An arginine on a helix of the target, a glutaredoxin domain-containing protein, sat in the middle of the site that this nanobody was modelled against. To one side of it lay a hydrophobic patch, and to the other a tyrosine and the first turn of another helix. All structures and binding effects described here were inferred by computation, and none was observed in an experiment.

Target sequence: MNFTVYSKDGCPYCDRIKQVLTLAKLQHVVYDLNTDFNRQEFYEEFGNGATFPQVTCNGKKLGGCTDTVHYLREHNFV

Starting nanobody: QVQLQESGGGLVQPGGSLRLSCAASGRSFSGYDWSWFRQAPGKEREFVATAMVVLDSTFYADSVQGRFTVSRDNAKNTVYLQMNSLKPEDTAVYYCAIEDPSRGRDEPDYWGQGTQVTVSS

The predicted pose of the binder on its target:
Amino acid sequence: MNFTVYSKDGCPYCDRIKQVLTLAKLQHVVYDLNTDFNRQEFYEEFGNGATFPQVTCNGKKLGGCTDTVHYLREHNFV
Amino acid sequence: QVQLQESGGGLVQPGGSLRLSCAASGRSFSGYDWSWFRQAPGKEREFVATAMVVLDSTFYADSVQGRFTVSRDNAKNTVYLQMNSLKPEDTAVYYCAIEDPSRGRDEPDYWGQGTQVTVSS
């Protein structure tokens, strides 16, 4: 089970969900804006108006930090 | 009717300490995440700290890590921010905020009025 976090600098919710995944001992990778992708690629993937972070699990889009925490609690990962 | 009331702000010398409190009324927020933000004159509001329900965990902005400690007392419906080793750069209006986990948004849902913290010689 693999989480991917699409993150940018200066984003408290990005840093928050990374910490939650680490504390929960859940495998994850972080893609950083302007290092691993650009804003055009981000909007093409997640839609115009999408905000950071965006999180996927095994390719399924979970949403942002709050949605991801909800998913983790619902499925008893935390 | 939800209201958040901050207290404990004031004037303090560099290197000093303050403890902020934020009491919520109108309903219990024991299942909610509590955050502190601050806004210095001429700057955008910035994140400071959050006390999360998940894993009973806390998270801090890099600029305050190791100096500030957030905690909550669910019985008093209150969150605290212990601020140690204060610097002039910490001068700001401090706001408490509450995030409703059921809304699915990465932003606070309730905001307090703010309390002024001034760090100066």
């Amino acid at each position: 089970m693999n989480f991917t976090v699409y993150s940018k600098d200066g984003c408290p919710y990005c840093d928050r969900i990374k910490q939650v995944l680490t504390l929960a001992k859940l495998q994850h990778v972080v893609y950083d804006l302007n290092t691993d992708f650009n804003r055009q690629e981000f909007y093409e993937e997640f839609g115009n108006g999408a905000t950071f972070p965006q999180v996927t699990c095994n390719g399924k889009k979970l949403g942002g930090c709050t949605d991801t925490v909800h998913y983790l609690r619902e499925h008893n990962f935390v | 009717q939800v209201q958040l009331q901050e207290s404990g702000g004031g004037l303090v010398q560099p290197g000093g300490s303050l403890r902020l409190s934020c009491a919520a009324s109108g309903r219990s927020f024991s299942g909610y995440d509590w955050s502190w933000f601050r806004q210095a004159p001429g700057k955008e509001r910035e994140f400071v700290a959050t006390a999360m329900v998940v894993l009973d965990s806390t998270f801090y902005a890099d600029s305050v890590q190791g100096r500030f400690t957030v905690s909550r007392d669910n019985a008093k419906n209150t969150v605290y921010l212990q601020m140690n080793s204060l610097k002039p750069e910490d001068t700001a209006v401090y706001y408490c905020a509450i995030e409703d986990p059921s809304r699915g948004r990465d932003e606070p849902d309730y905001w307090g009025q703010g309390t002024q913290v001034t760090v100066s010689s």

Residues are numbered sequentially along each chain, without an antibody numbering scheme. At the start, that arginine, Arg16, lay against Thr50, Met52 and Phe59 of the nanobody's CDR2 and formed a salt bridge with Glu99 of CDR3. Val54 and Leu55 of CDR2 covered the target's hydrophobic patch of Val20, Leu23, Ala24, Val69 and Val78, while framework Phe47 rested on target Pro12. Each candidate was made from, and compared with, the best design so far, called the parent sequence.

The first candidate carried D106N in CDR3, and its predicted binding was far weaker. Asp106 had nestled against target Tyr13, Gly64 and Cys65, hydrogen bonding to the backbone of Cys65 and Thr66 and to the Thr66 side chain. With asparagine, the nanobody could not be placed reliably. Cys65 and Thr66 begin a helix, where exposed backbone NH groups welcome a negative charge, so a neutral amide of the same size was probably a poor substitute for the carboxylate.

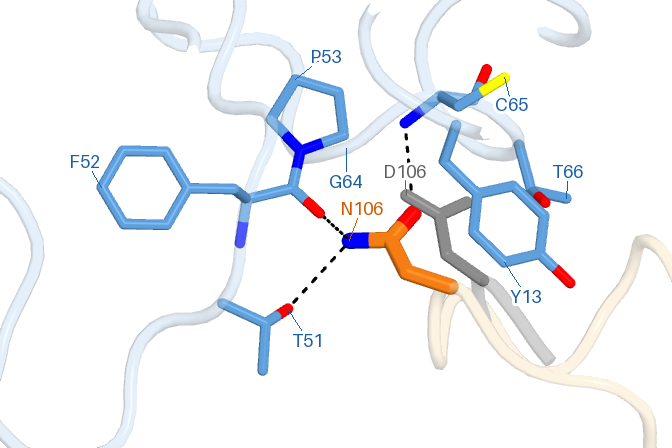
D106N is shown near target Tyr13, Gly64, Cys65 and Thr66, with the old side chain in gray, the new one in orange and target residues in blue. Dashes in these pictures mark polar contacts in a single prediction; only those that persist from model to model count as bonds in the text.

E99D and D100T, neighbours in CDR3, were together predicted to be helpful. The shorter Asp99 kept the salt bridge to target Arg16 and the hydrogen bond and packing with Tyr13, and it also met Thr66. Thr100 only grazed target Thr66, where Asp100 had made no lasting contact. Elsewhere, the nanobody's Gly31 backbone and Val53 reached target Arg73, and its Tyr32 settled on His70. In exchange, nanobody Phe59 left target Gln19, and the backbones of Arg105 and Glu107 lost their bonds to target Thr66 and Tyr13. This suggested a modest reseating of the nanobody, which could not be credited to either change alone. Both were carried forward in the new parent sequence.

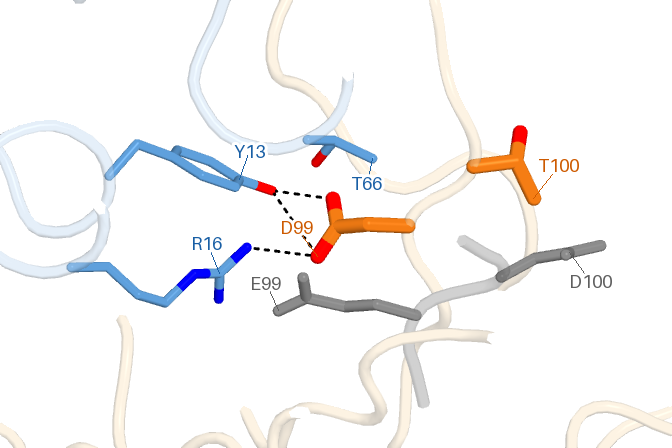
E99D and D100T are shown with target Tyr13, Arg16 and Thr66.

D99Q was expected to reduce affinity sharply. Glutamine still lay against target Thr66 but lost both the Arg16 salt bridge and the contacts with Tyr13. A salt bridge from Asp33 of CDR1 to the same arginine also disappeared, so the longer, neutral side chain seemed to disturb the surrounding polar network as well as removing a charge.

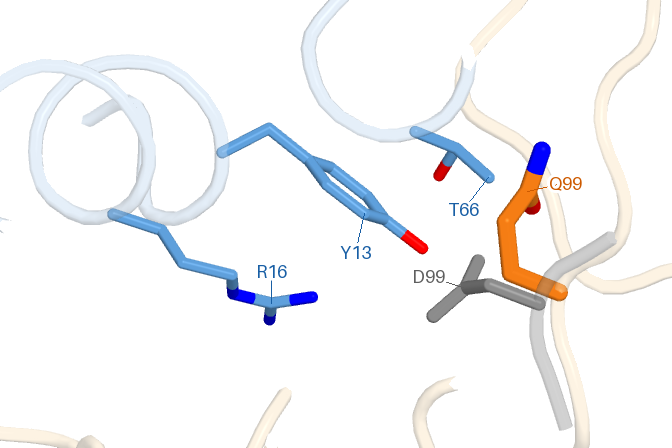
D99Q is shown beside target Tyr13, Arg16 and Thr66.

With F59L in CDR2 and S102H in CDR3, predicted binding was weaker. Phe59 had spanned target Pro12, Asp15 and Arg16, whereas the smaller leucine no longer reached Pro12. His102 kept the backbone hydrogen bond that serine had made to target Asp67. The nanobody's Met52 shifted from target Val20 to Gln19 and its Asp33 leaned on Arg16, while its Tyr32 and Val54 came away from target His70 and Val69, respectively.

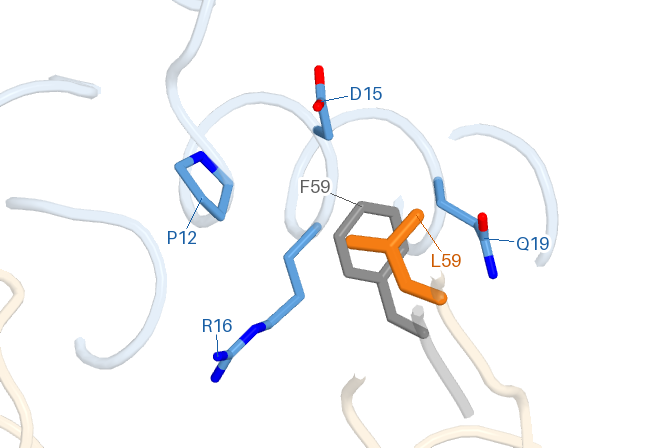
F59L is shown with target Pro12, Asp15, Arg16 and Gln19.

Pairing F59L with S102Y was also predicted to be harmful. Leu59 again missed target Pro12, Tyr102 kept the backbone bond to Asp67, and the nanobody's Tyr32, Met52 and Val54 lost the same contacts as before. The repeated pattern pointed toward the shared leucine, although it was never tried alone and a ring at position 102 could have been a burden both times.

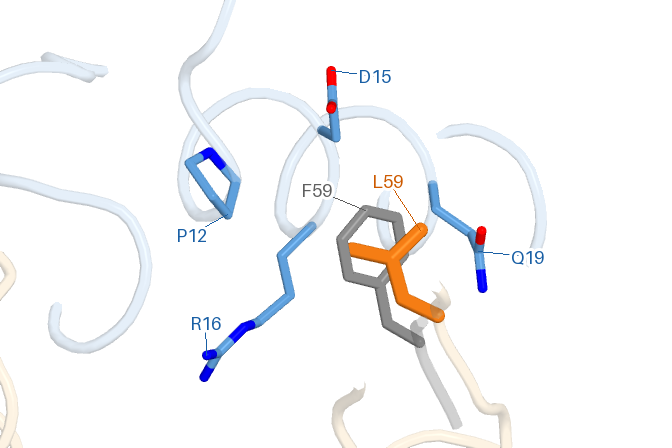
F59L, from the candidate that also carried S102Y, is shown against target Pro12, Asp15, Arg16 and Gln19.

M52Y, a single change in CDR2, made predicted binding much weaker. Methionine had fitted against target Arg16 and Val20, where the polar centre of the site meets the hydrophobic patch, and the tyrosine variant gave no trustworthy complex. A flexible, unbranched chain could presumably follow a space that had no room for a rigid ring.

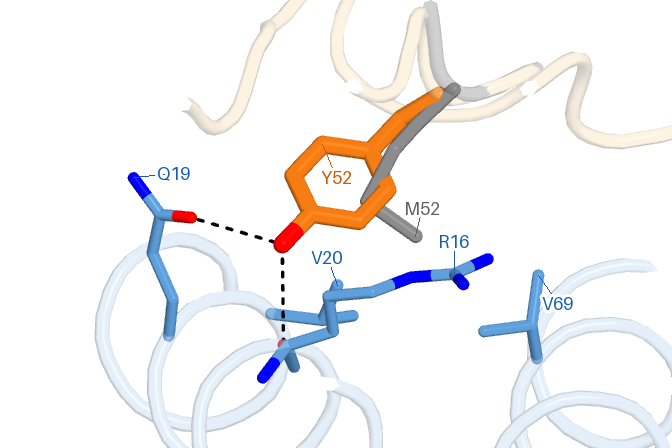
M52Y is shown among target Arg16, Gln19, Val20 and Val69.

The CDR3 changes G104H and D106E were predicted to be very harmful. The Gly104 backbone had hydrogen bonded to target Thr51, Gln54 and Asp67, and of these histidine held only Thr51. Glu106 preserved the charge and the bonds to target Thr66, but it lost the contact with Gly64 and the bond to the Cys65 backbone. The longer acid may have overshot the helix end, or the loop may have needed glycine's conformational freedom, or both.

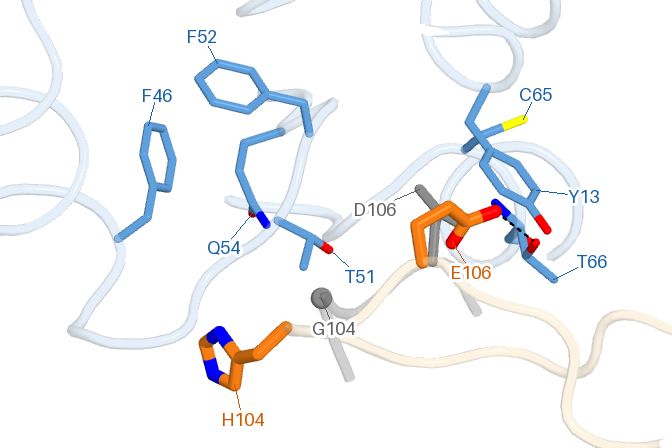
G104H and D106E are shown with target Tyr13, Thr51, Gln54, Cys65 and Thr66.

A candidate combining F59Y and D99F was expected to have far lower affinity. Its binding mode was too uncertain for any contacts to be read. Tyrosine added only a hydroxyl to the ring lying over target Pro12, Asp15 and Arg16, whereas Phe99 put a bulky hydrocarbon where a carboxylate had engaged Arg16 and Tyr13. Given D99Q, position 99 was the likelier cause, though this pair could not establish that.

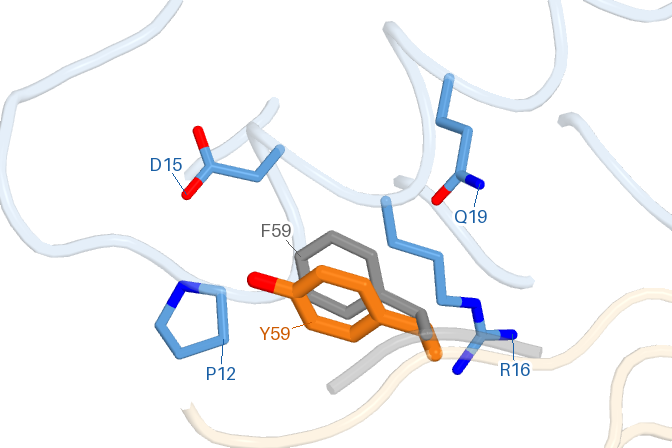
F59Y is shown next to target Pro12, Asp15, Arg16 and Gln19.

F59Q on its own was expected to enhance affinity. Glutamine gave up the ring's contact with target Asp15 but stayed against Arg16, and it added hydrogen bonds to that arginine and to the Pro12 backbone. Nearby, the nanobody's Met52 traded target Val20 for Gln19. This face of the helix is largely polar, and an amide that can both donate and accept hydrogen bonds plausibly suited it better than a purely hydrophobic side chain. This candidate became the parent sequence.

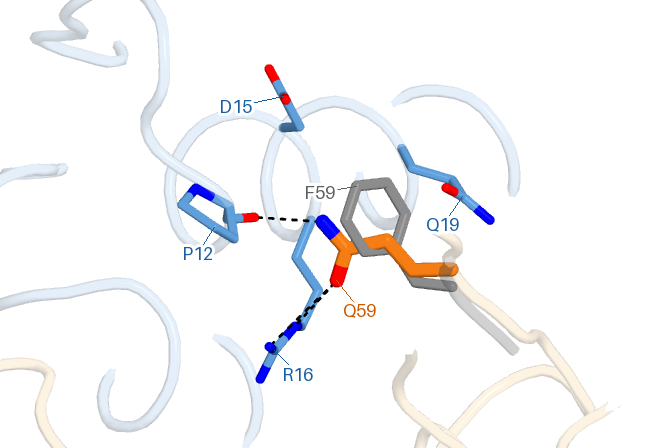
F59Q is shown with target Pro12, Asp15, Arg16 and Gln19.

S35F in CDR1 came with V54P in CDR2, and predicted binding fell steeply. Ser35 had been at the edge of contact with target Arg16, and Val54 had sat among Val20, Val69, Arg73 and Val78. No dependable arrangement emerged for the variant. Phenylalanine might have crowded the arginine, and proline might have bent CDR2 away from the hydrophobic patch; either could have been enough.

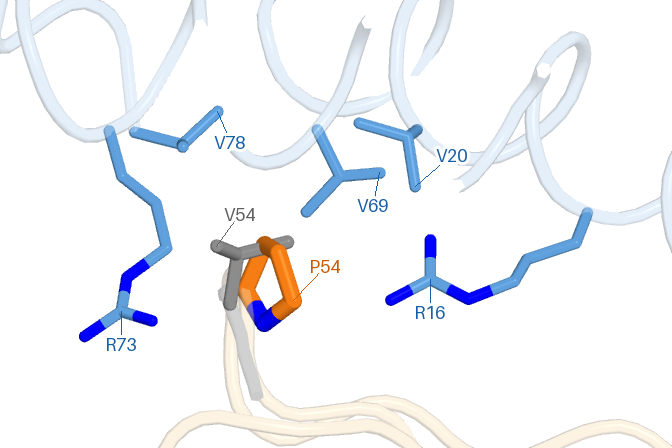
V54P is shown amid target Val20, Val69, Arg73 and Val78.

D33Y in CDR1 and D106G in CDR3 were predicted to be severely harmful. They removed the acid that paired CDR1 with target Arg16 and the acid that capped the helix at Cys65 and Thr66, and the nanobody's position was left unresolved. The result agreed with D106N, but it said little about Asp33 separately.

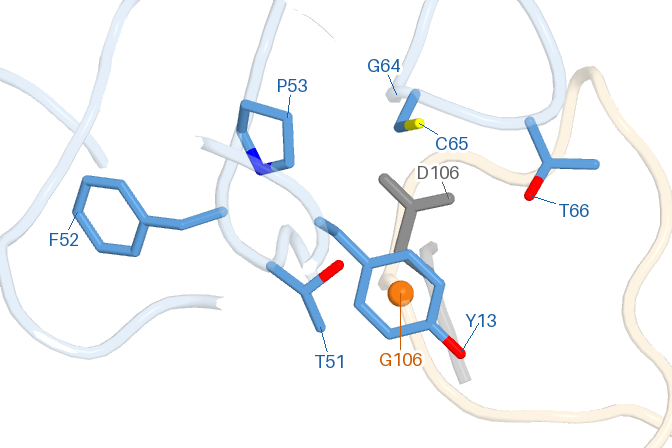
D106G, laid onto the pose of the parent sequence, is shown near target Tyr13, Gly64, Cys65 and Thr66.

L55F in CDR2 and E107V in CDR3 were predicted to be harmless, with no clear gain. Phe55 kept leucine's contacts with target Leu23, Ala24 and Val78 but not with Val20, and Val107 skimmed Tyr13 just as glutamate had. The nanobody's Met52 lost touch with target Gln19. This part of the patch apparently accepted a larger hydrophobic residue, and the charge at 107 seemed dispensable. The parent sequence stayed as it was.

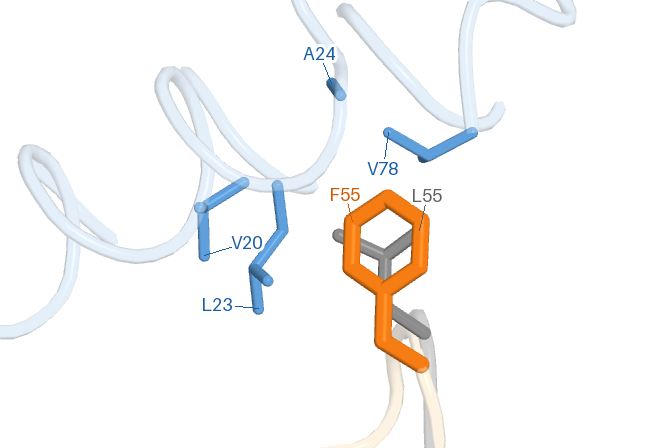
L55F is shown over target Val20, Leu23, Ala24 and Val78.

After T58L in CDR2 and P108M in CDR3, predicted binding was far weaker. Leu58 retained the backbone hydrogen bond to target Gln19, and Met108 made fuller contact with Tyr13 than proline had. The nanobody's Met52 and Val54 lost target Gln19 and Arg73, respectively, but the contacts did not explain so large a drop. One possibility was that the proline had helped to hold CDR3 in shape.

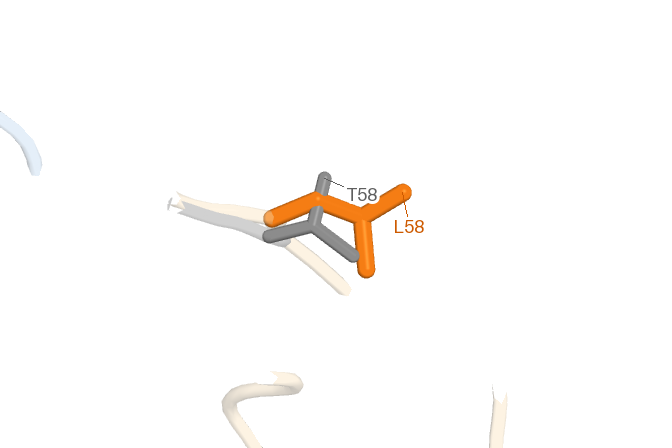
T58L is shown with no target residue close enough to be drawn.

V54I left the expected affinity essentially unchanged. Isoleucine met the same target residues as valine, namely Val20, Val69, Arg73 and Val78, and the backbone of nanobody Gly104 picked up hydrogen bonding to target Thr51. There appeared to be room for an extra carbon in this part of CDR2 but little reward for it, and the change was not kept.

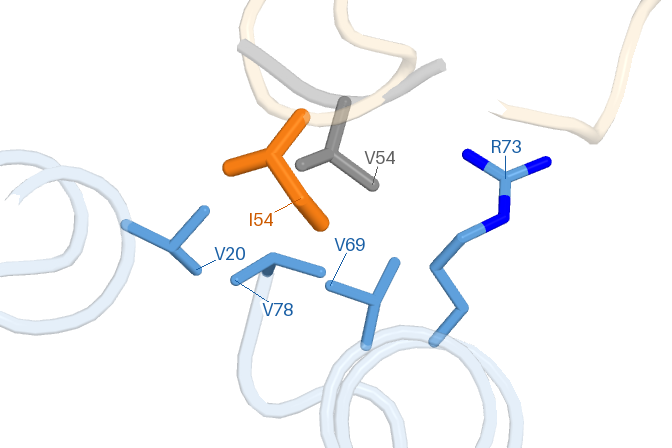
V54I is shown with target Val20, Val69, Arg73 and Val78.

D99P and G104Q, both in CDR3, were expected to reduce affinity greatly. Asp99 had engaged target Tyr13 and Arg16, and the Gly104 backbone had bonded to Gln54 and Asp67, but the variant could not be seated with any certainty. Besides deleting a charge, the pair restricted the backbone at both positions, which may have kept the loop from taking its bound shape.

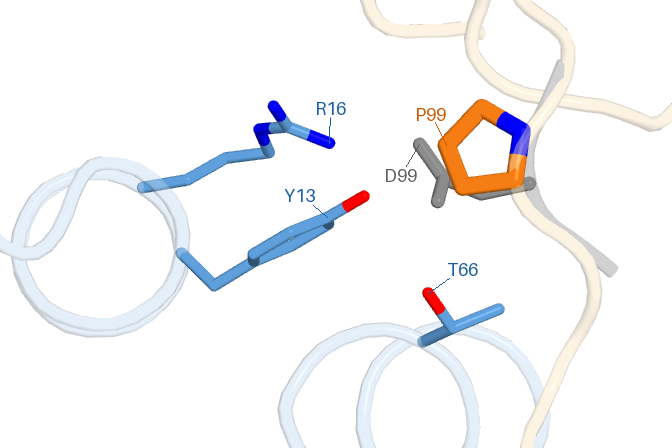
D99P, overlaid on the pose of the parent sequence, is shown with target Tyr13, Arg16 and Thr66.

S35R in CDR1 was predicted to be strongly harmful. Where the small serine had only brushed target Arg16, arginine reached Tyr13 but brought its positive charge close to that of Arg16. The target arginine then lost its hydrogen bonds from nanobody Thr50 and Gln59 and its salt bridge with Asp99. Repulsion and crowding were the likely reasons, and they illustrated how a position with almost no contact can still matter through what lies next to it.

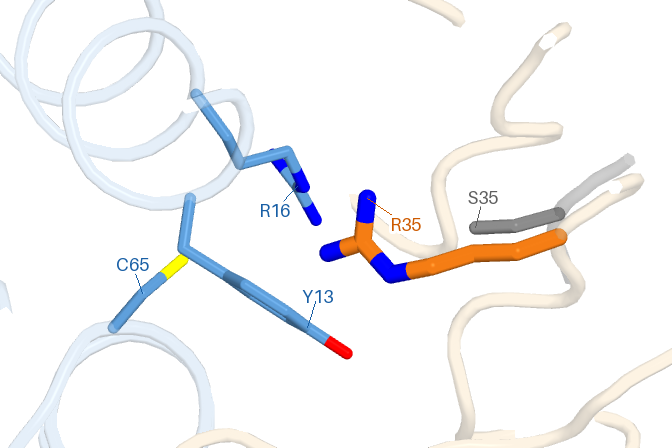
S35R is shown beside target Tyr13, Arg16 and Cys65.

With W34M in CDR1 and V53I in CDR2, predicted binding was stronger. Ile53 kept valine's contact with target Arg73 and extended to Val69, while neither tryptophan nor methionine at 34 had a persistent partner on the target. The backbone of nanobody Gly104 gained a bond to target Thr51, and Met52 let go of target Gln19. Fuller coverage of the hydrophobic patch was the simplest reading, but an indirect effect of Met34 on the loops could not be excluded. Both changes passed into the parent sequence.

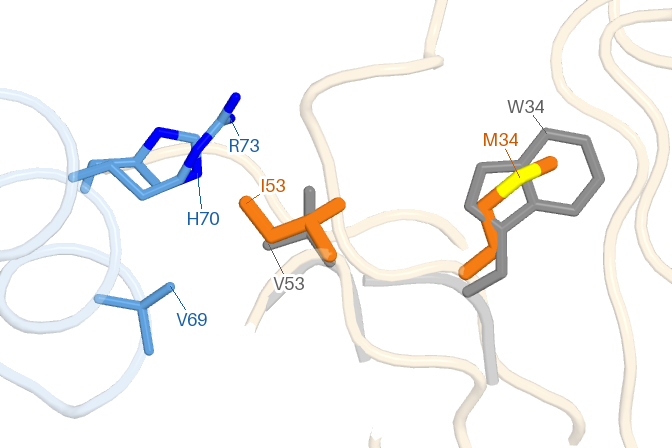
V53I and W34M are shown with target Val69, His70 and Arg73.

Combining D33L with Q59N gave much weaker predicted binding. Both original residues had engaged target Arg16, Asp33 by a salt bridge and Gln59 by a hydrogen bond and packing, and the variant had no well-defined placement. Leucine cannot pair with a charge, and asparagine may have been too short to bridge Arg16 and the Pro12 backbone. Their shares of the loss could not be separated.

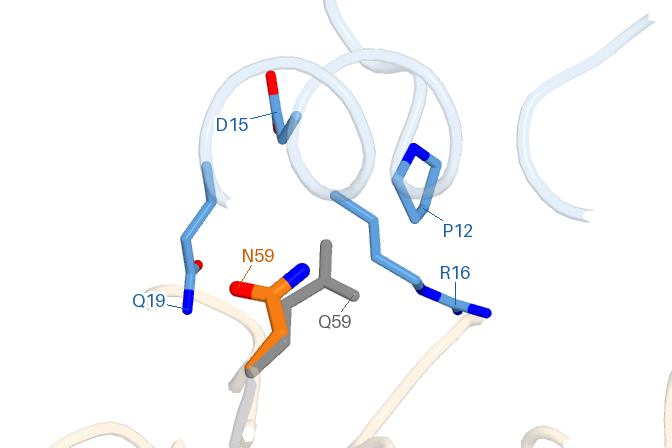
Q59N, placed on the pose of the parent sequence, is shown near target Pro12, Asp15, Arg16 and Gln19.

D99A was expected to reduce affinity. Alanine lost the salt bridge to target Arg16 and the hydrogen bond to Tyr13, keeping only glancing contact with Tyr13 and Thr66. The penalty was clear, yet milder than that of glutamine in an earlier parent sequence. Perhaps a small residue merely forfeited the acid's interactions, whereas a longer neutral one also disturbed its neighbours.

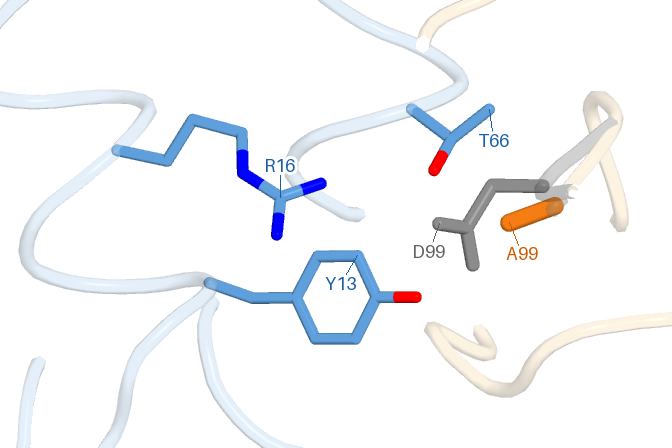
D99A is shown with target Tyr13, Arg16 and Thr66.

The best design overall carried W34M, V53I, F59Q, E99D and D100T. Its predicted binding was far stronger than that of the starting nanobody, and its interface was modelled with confidence.

Final nanobody: QVQLQESGGGLVQPGGSLRLSCAASGRSFSGYDMSWFRQAPGKEREFVATAMIVLDSTQYADSVQGRFTVSRDNAKNTVYLQMNSLKPEDTAVYYCAIDTPSRGRDEPDYWGQGTQVTVSS

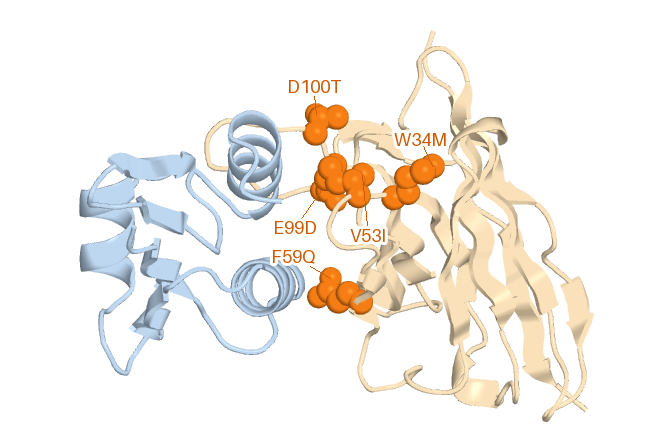
The whole final complex is shown with the target in pale blue, the nanobody in pale orange and the side chains that differ from the start as orange spheres.

Taken together, the predictions favored a binder that surrounded target Arg16 with acids and hydrogen-bonding partners: aspartates at 33 and 99, threonine at 50 and glutamine at 59, with a flexible methionine at 52 and a small serine at 35 leaving it room. They also favored an aspartate at 106 to meet the helix that starts at target Cys65 and Thr66, with glycine at 104 in a CDR3 stretch whose backbone bonded to target Thr51, Gln54 and Asp67. Over the hydrophobic patch they favored nonpolar residues at 53 to 55, and here there was some latitude, with isoleucine at 53, valine or isoleucine at 54, and leucine or phenylalanine at 55.

The changes to avoid, on these predictions, were neutralizing binder position 99 or 106, placing a positive charge beside target Arg16, and putting a bulky ring at binder position 52. Proline at 54 or 99, leucine at 59, glutamate at 106 and replacements of the binder's Asp33, Thr58, Gly104 or Pro108 also appeared in candidates with weaker predicted binding, but always alongside another change, so they remained grounds for caution only.